A tryptophan sat on a loop just ahead of the paired cysteines of the target, a TlpA family protein disulfide reductase from Vibrio vulnificus.

Target sequence: MSKYITLLLLSSVSIASECPTPDGFIEADNRLAWAYPTAKPVTLINLWAVWCPPCLKELPMLDNIATNSHYAIETIHIGNNPEAVENTFTKLEVKHLTKTIESNFNLLYDWGFQGLPATMVVINGSVRYGYAGYIRNNGKEVAQWLECLDSRYKEKT

Starting minibinder, 86 residues: MYEGLKVLILFYKENGKEFVLVYPISPDEDPDEILEVLEEYFGEPDEVEVVDWEDFVKKDVKNILSEEELEAMKRMYENQIKRKQQ

The predicted pose of the binder on its target:
Amino acid sequence: MSKYITLLLLSSVSIASECPTPDGFIEADNRLAWAYPTAKPVTLINLWAVWCPPCLKELPMLDNIATNSHYAIETIHIGNNPEAVENTFTKLEVKHLTKTIESNFNLLYDWGFQGLPATMVVINGSVRYGYAGYIRNNGKEVAQWLECLDSRYKEKT
Amino acid sequence: MYEGLKVLILFYKENGKEFVLVYPISPDEDPDEILEVLEEYFGEPDEVEVVDWEDFVKKDVKNILSEEELEAMKRMYENQIKRKQQ
């Protein structure tokens, strides 16, 4: 009395193409329209100031992953101080990030942040995610996530 | 009232030009530890000052920041204090 049970391997049907959101990134409920042009369909926008050392600490990581062609990384300096921005980028050897200046600090609060640094992920002109404070994730994790988002939203056009 | 708000000022001088960093120090932060972190990123400064907010706003160096930047810096410091007290 020995019965051999044949185990059928069932391919699990999973929903492919989901991009798991990294810890600390919060999905935006209202999908606000982004007021500026973006270089790519998926664009990470980092808000910073020269007097904000946690902002300065994360710029090199953002610069490193900005060399990827699948998405864009842009920075906006909050405060009209172009000489200080130039000196900071030179000192930190930042080479691939934008030097956009926005003098209106109220936009930070309008975008739902209480301080700096602050990060948004804009997808096809809509703010889809936010991150308040210093990004704890490593650059590879962020880059892989932004690549995933690019692949997902690029296919819908 | 900005009792306990201190500002760390780092001066970098090269070829007659000056690059200045300012850092608002929370009451529970150690200026020497913060200075070590900032030196790692920017190198050893030519001069270092730690001043109270009242003294900082009287200095010419505050003029590297606009009035709006000064207010934003102050507001962010106050918010950090509120979070720690909760």

All structures and binding outcomes here came from computation, not measurement. Each mutant carried swaps in the best binder so far, called the incumbent, and was compared with it.

## Mutant 1

Y41W+S66T+E69D altered helix 1, a loop and helix 3 of the starting binder, which had no reliable placement on the target and so no defined contacts.

The modelled interface improved greatly, making this the incumbent. W41 lay against target P54 and K57, T66 met target N81, and D69 touched target W51 while hydrogen bonding to N81. A broader ring and a shorter acid may have anchored separate patches, though no swap could be credited alone.

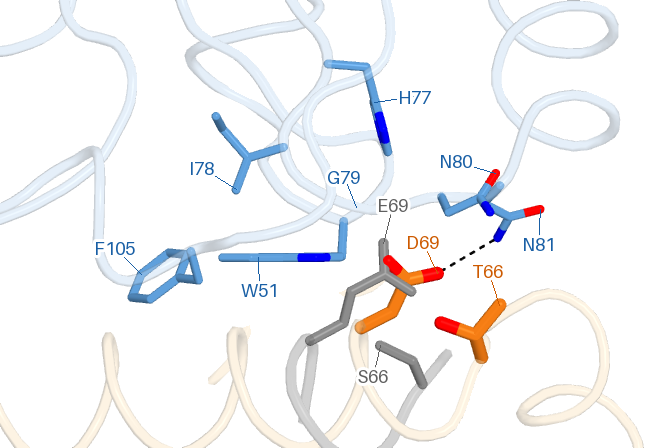
E69D and S66T near target W51 and N81, with old side chains gray, new ones orange and target residues blue. Here and below, any dashes link polar atoms that lie close in one sampled model; some don't hold up in repeat predictions, and the text doesn't count them.

## Mutant 2

V22P+A72N+M76Q changed three residues around target W51. A72 also touched target F105, and M76 reached F105, G115 and L116.

Computed binding went up, and the swaps were kept. All three positions still met W51, while Q76 gave up F105 and hydrogen bonded to the backbone of target L116. Methionine has no amide to make such a bond, so this plausibly contributed.

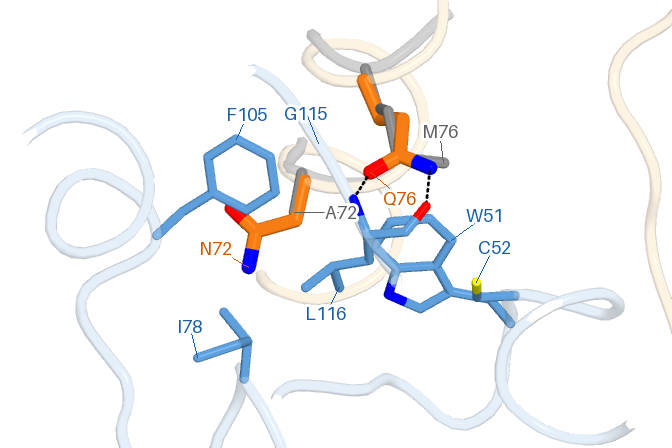
M76Q and A72N beside target W51, F105, G115 and L116.

## Mutant 3

In I64H+N79E, the isoleucine had bonded through its backbone to target N81, and the asparagine to target Y109 and the Q114 backbone.

Computed binding held about level, and the incumbent stayed. H64 kept the backbone hydrogen bond, which needs no particular side chain. E79 only grazed Y109, suggesting that the asparagine's bonds were dispensable or their loss was offset.

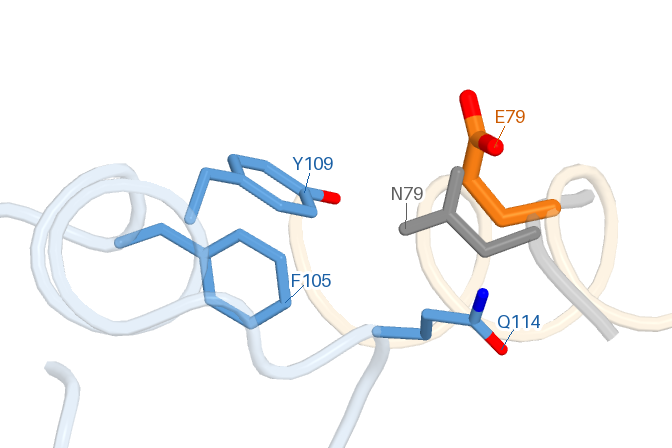
N79E with target F105, Y109 and Q114.

## Mutant 4

Next came E14D+F42M+D69S. E14 had brushed target K91, F42 had rested on target P53, L56 and K57, and D69 had linked target W51 and N81.

By the model, this mutant was far less likely to bind, and it found no dependable position. Losing the aromatic ring, the carboxylate or both could have removed an anchor.

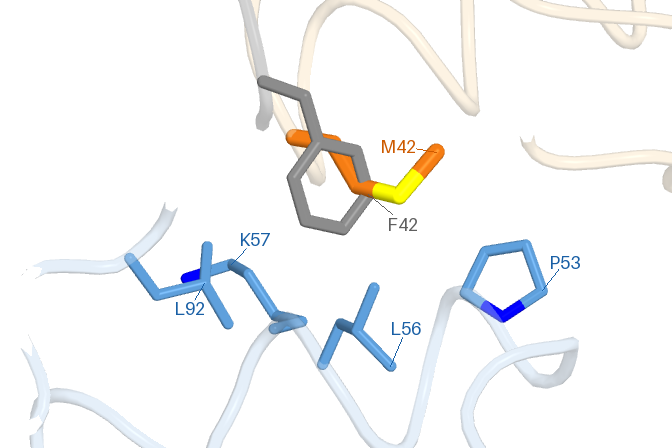
F42M laid onto the earlier design's pose, near target P53, L56 and K57.

## Mutant 5

F19I+I64M+D69E replaced a ring lying against target L56, T88 and K91, along with two hydrogen bond partners of target N81.

The modelled interface deteriorated. I19 touched target N87 and K91, both bonds to N81 survived, and binder W41 lost target P54 and Y134. The smaller residue at 19 or the longer acid at 69 may have shifted the binder.

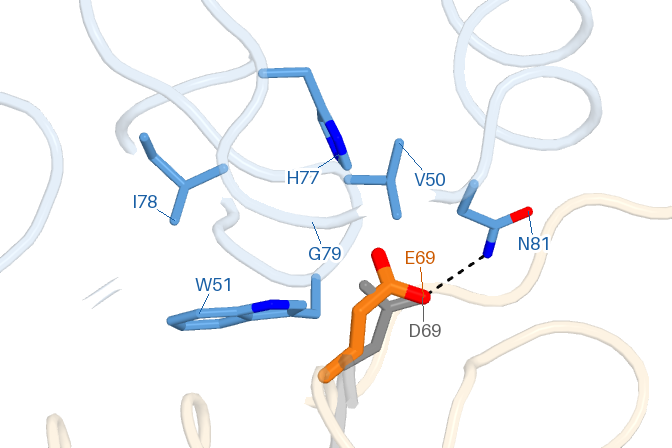
D69E beside target W51 and N81.

## Mutant 6

Both swaps of F19A+L21Y fell on binder strand 2, where F19 had covered target L56, T88 and K91, and L21 had met target P53.

Computed binding went down sharply. A19 held no lasting contact, and Y21 merely skimmed target N87 and K91. A ring added two positions along apparently could not replace the one removed.

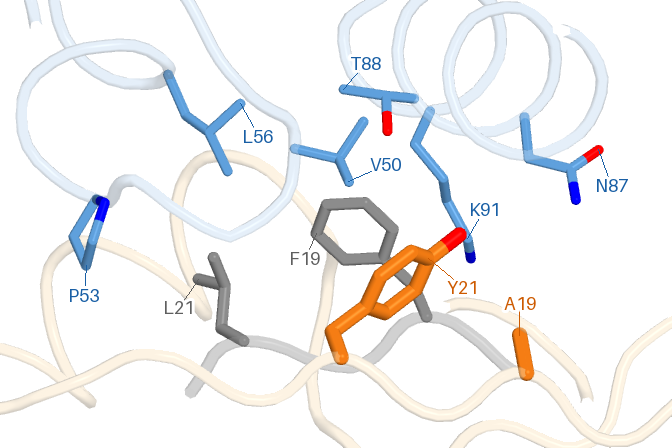
L21Y and F19A with target P53, L56, N87, T88 and K91.

## Mutant 7

W41Q+R75V+R83T exchanged the tryptophan touching target P54, K57 and Y134, and two helix 3 arginines touching target F105 and Q114, respectively.

The model judged binding much less likely. Q41 retained only K57, V75 stayed on F105, and T83 made no consistent contact. Loss of the broad indole face was a likely cause, although the arginines may also have mattered.

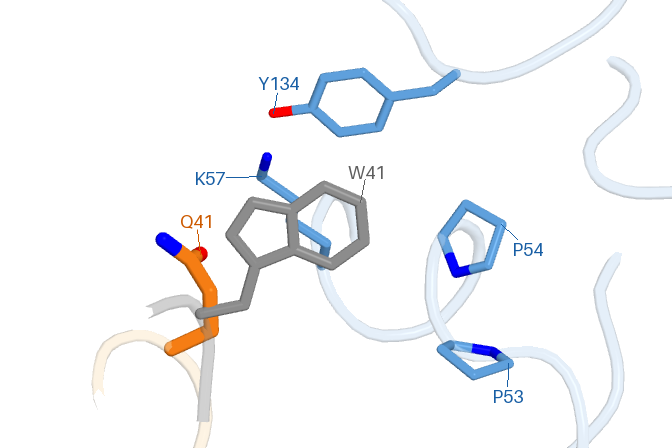
W41Q near target P54, K57 and Y134.

## Mutant 8

Before Y12K+D69G+R83Y, binder Y12 had leaned on target K91, D69 on target W51 and N81, and R83 on target Q114.

The modelled interface deteriorated severely, leaving no trustworthy arrangement. Glycine lacks a side chain for N81 and tends to loosen helices, and a lysine near K91 might have been repelled.

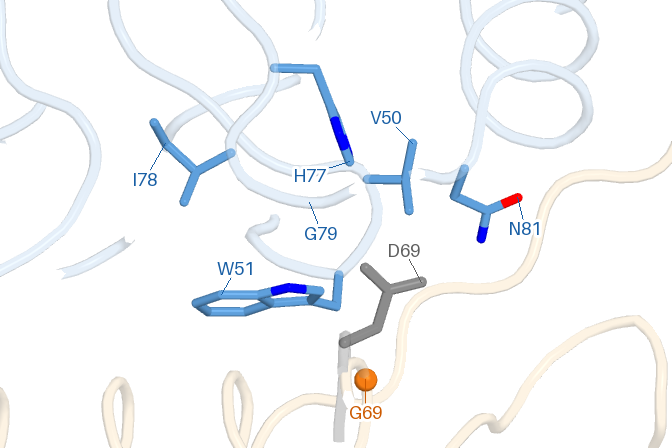
D69G laid onto the earlier design's pose, near target W51 and N81.

## Mutant 9

Y23L+W41Y removed a strand 2 tyrosine that grazed target P53 and restored the starting residue where tryptophan had spanned target P54, K57 and Y134.

Computed binding went down. L23 settled on target W51 and P53, and Y41 on target K57 and P60, while binder L21 and L38 left P53. The binder seemed to have slid into a less favorable position.

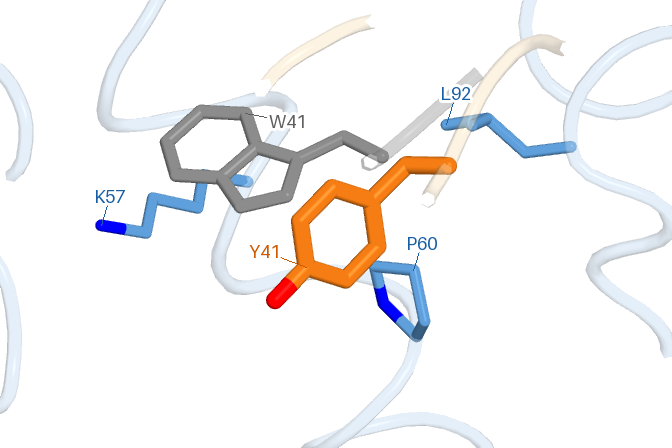
W41Y with target K57, P60 and L92, the old binder laid onto the new pose.

## Mutant 10

F19D+P22Y+W41E put acids in place of the rings facing target L56 and P54, and enlarged the proline beside target W51.

Binding became far less likely, by the model. D19 kept only target K91, E41 kept only target K57, and Y22 hardly reached W51 or P53. Opposite charges near those lysines were apparently a poor substitute for nonpolar surface.

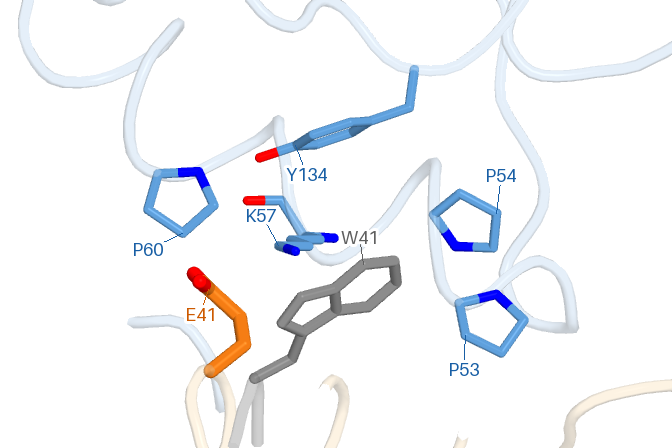
W41E beside target P54, K57 and Y134.

## Mutant 11

F19L+P22A+E68Y trimmed the residues facing target L56 and W51. It also replaced a helix 3 glutamate that touched target G79 and hydrogen bonded to S103 and the N80 backbone.

Computed binding fell steeply. Y68 bonded to the backbone of target S103, N104 and F105, but L19 lost L56, A22 only brushed W51, and binder D69 lost its bond to target N81. The new bonds presumably did not repay those losses.

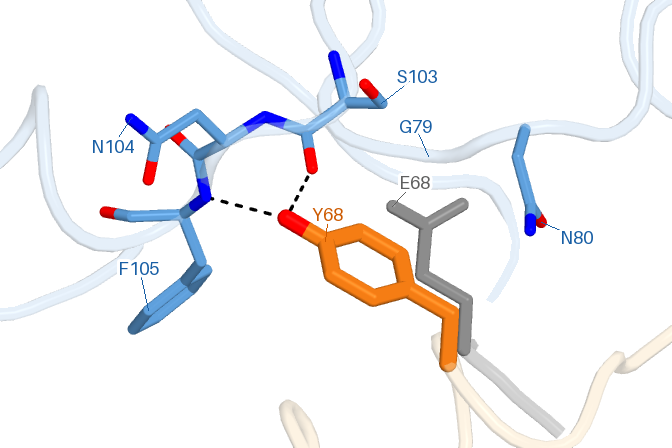
E68Y among target G79, N80, S103, N104 and F105.

## Mutant 12

With Y12Q+F42Y+N72W, the old residues had touched target K91 from position 12, P53, L56 and K57 from 42, and W51 and F105 from 72.

The modelled interface deteriorated so much that no placement was reliable. A hydroxyl in the nonpolar patch at 42, or crowding at 72, might have been responsible.

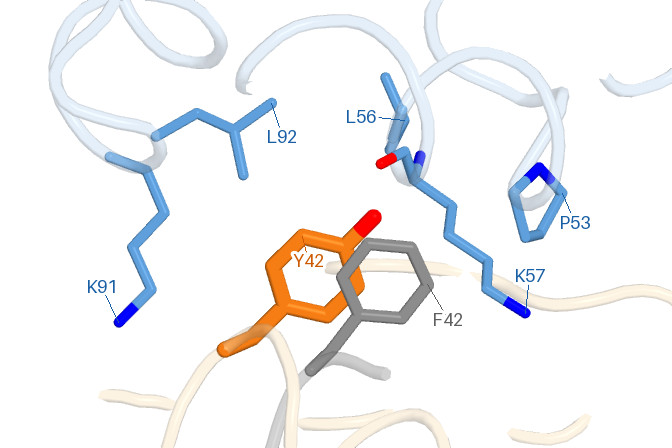
F42Y near target P53, L56 and K57.

## Mutant 13

F42Q+T66Y changed the helix 1 ring on target P53, L56 and K57, and the loop threonine on target N81.

This pair was much less likely to bind, by the model. Q42 touched target P53 and P54 but left L56 and K57, while Y66 stayed on N81. As with methionine and tyrosine, the result fitted a preference for phenylalanine at 42, though it was never swapped alone.

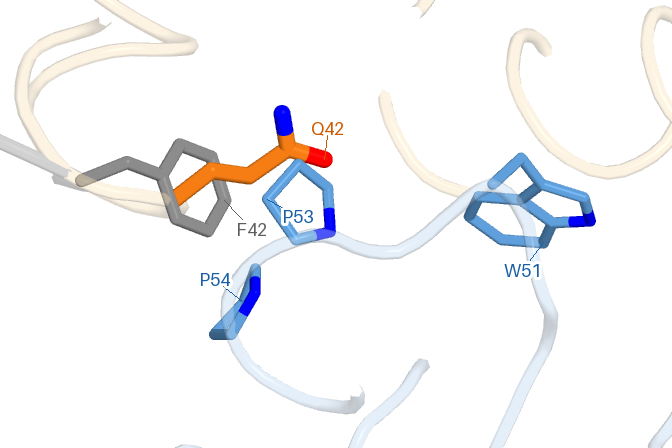
F42Q with target W51, P53 and P54, the old binder laid onto the new pose.

## Mutant 14

Y23L+E68Y+M73F involved a light contact with target P53, the glutamate's bonds to target N80 and S103, and a methionine against target W51.

A large drop in computed binding followed. L23 gained W51, Y68 again bonded to the target backbone, and F73 kept W51. However, binder F19 lost target L56 and binder W41 lost target Y134, so local gains may have disturbed the wider fit.

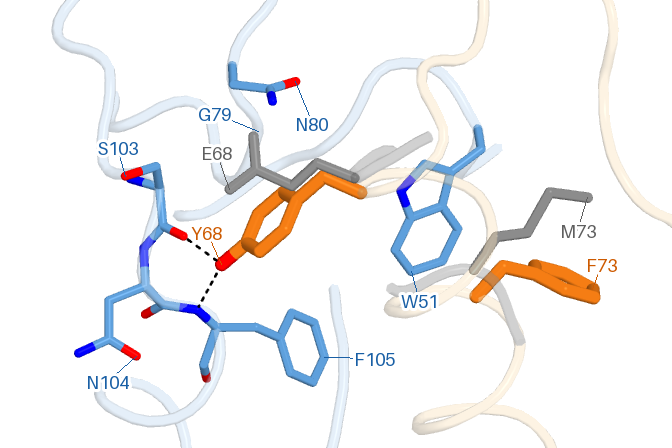
E68Y and M73F near target W51, N80, S103 and F105.

## Mutant 15

Y23W+L65F enlarged the tyrosine that scarcely reached target P53 and a loop leucine resting on target W51.

The modelled interface improved, and this mutant became the incumbent. W23 lay against target P53 and P54, and F65 covered target V50 as well as W51, although binder L21 lost P53. The larger aromatic faces probably covered this nonpolar ridge more fully.

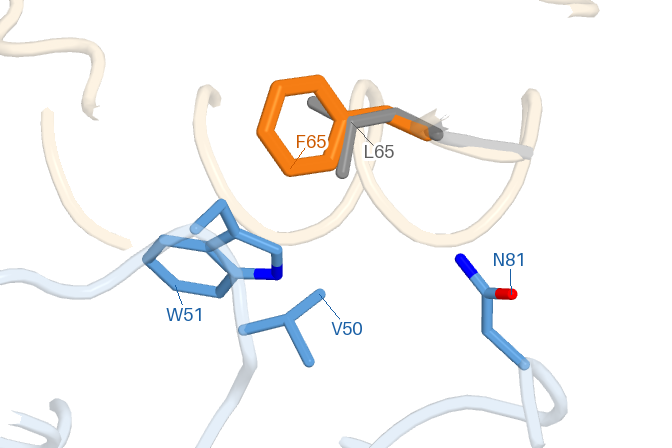
L65F beside target V50, W51 and N81.

## Mutant 16

P22R+I64V+N79Q altered the proline on target W51, the helix 2 residue whose backbone bonded to target N81, and the asparagine bonded to target Y109 and Q114.

Computed binding went far down, and the binder could not be placed with confidence. No contacts were available to explain this, but a long, charged arginine beside W51 was a reasonable suspect, since positions 64 and 79 had tolerated other swaps.

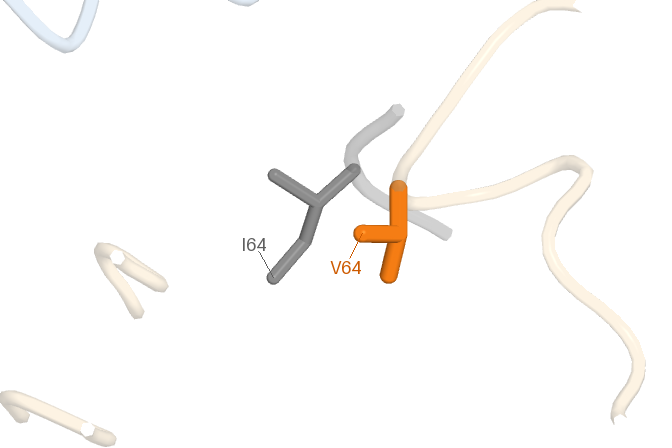
I64V, with no target residue near enough to be drawn.

## What the predictions favored

Mutant 15 was the best design overall, far more likely to bind than the start, by the model. It carried V22P+Y23W+Y41W+L65F+S66T+E69D+A72N+M76Q.

Final sequence: MYEGLKVLILFYKENGKEFVLPWPISPDEDPDEILEVLEEWFGEPDEVEVVDWEDFVKKDVKNIFTEEDLENMKRQYENQIKRKQQ

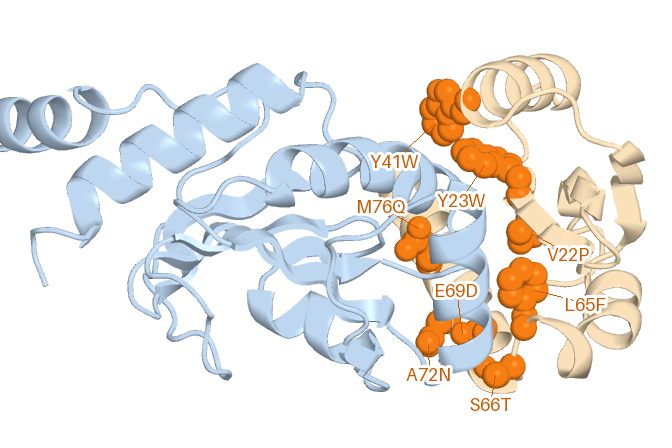
The final complex, with the target pale blue, the binder pale orange and side chains that differ from the start as orange spheres.

The predictions favored surrounding target W51, here with binder P22, F65, D69, N72, M73 and Q76. Next to it they favored aromatic faces: binder W23 and W41 over the target's prolines, F42 against target P53, L56 and K57, and F19 against target L56, T88 and K91. Polar partners completed the site, with the short acid D69 bonding to target N81, and E68 and Q76 to the target backbone.

Because swaps always came in groups, the cautions were inferences. The predictions went against mutants that shrank or charged the rings at binder positions 19 and 41, replaced F42, D69 or P22, or put tyrosine at 68. They favored extending aromatic cover over the target's tryptophan and prolines while leaving those anchors in place.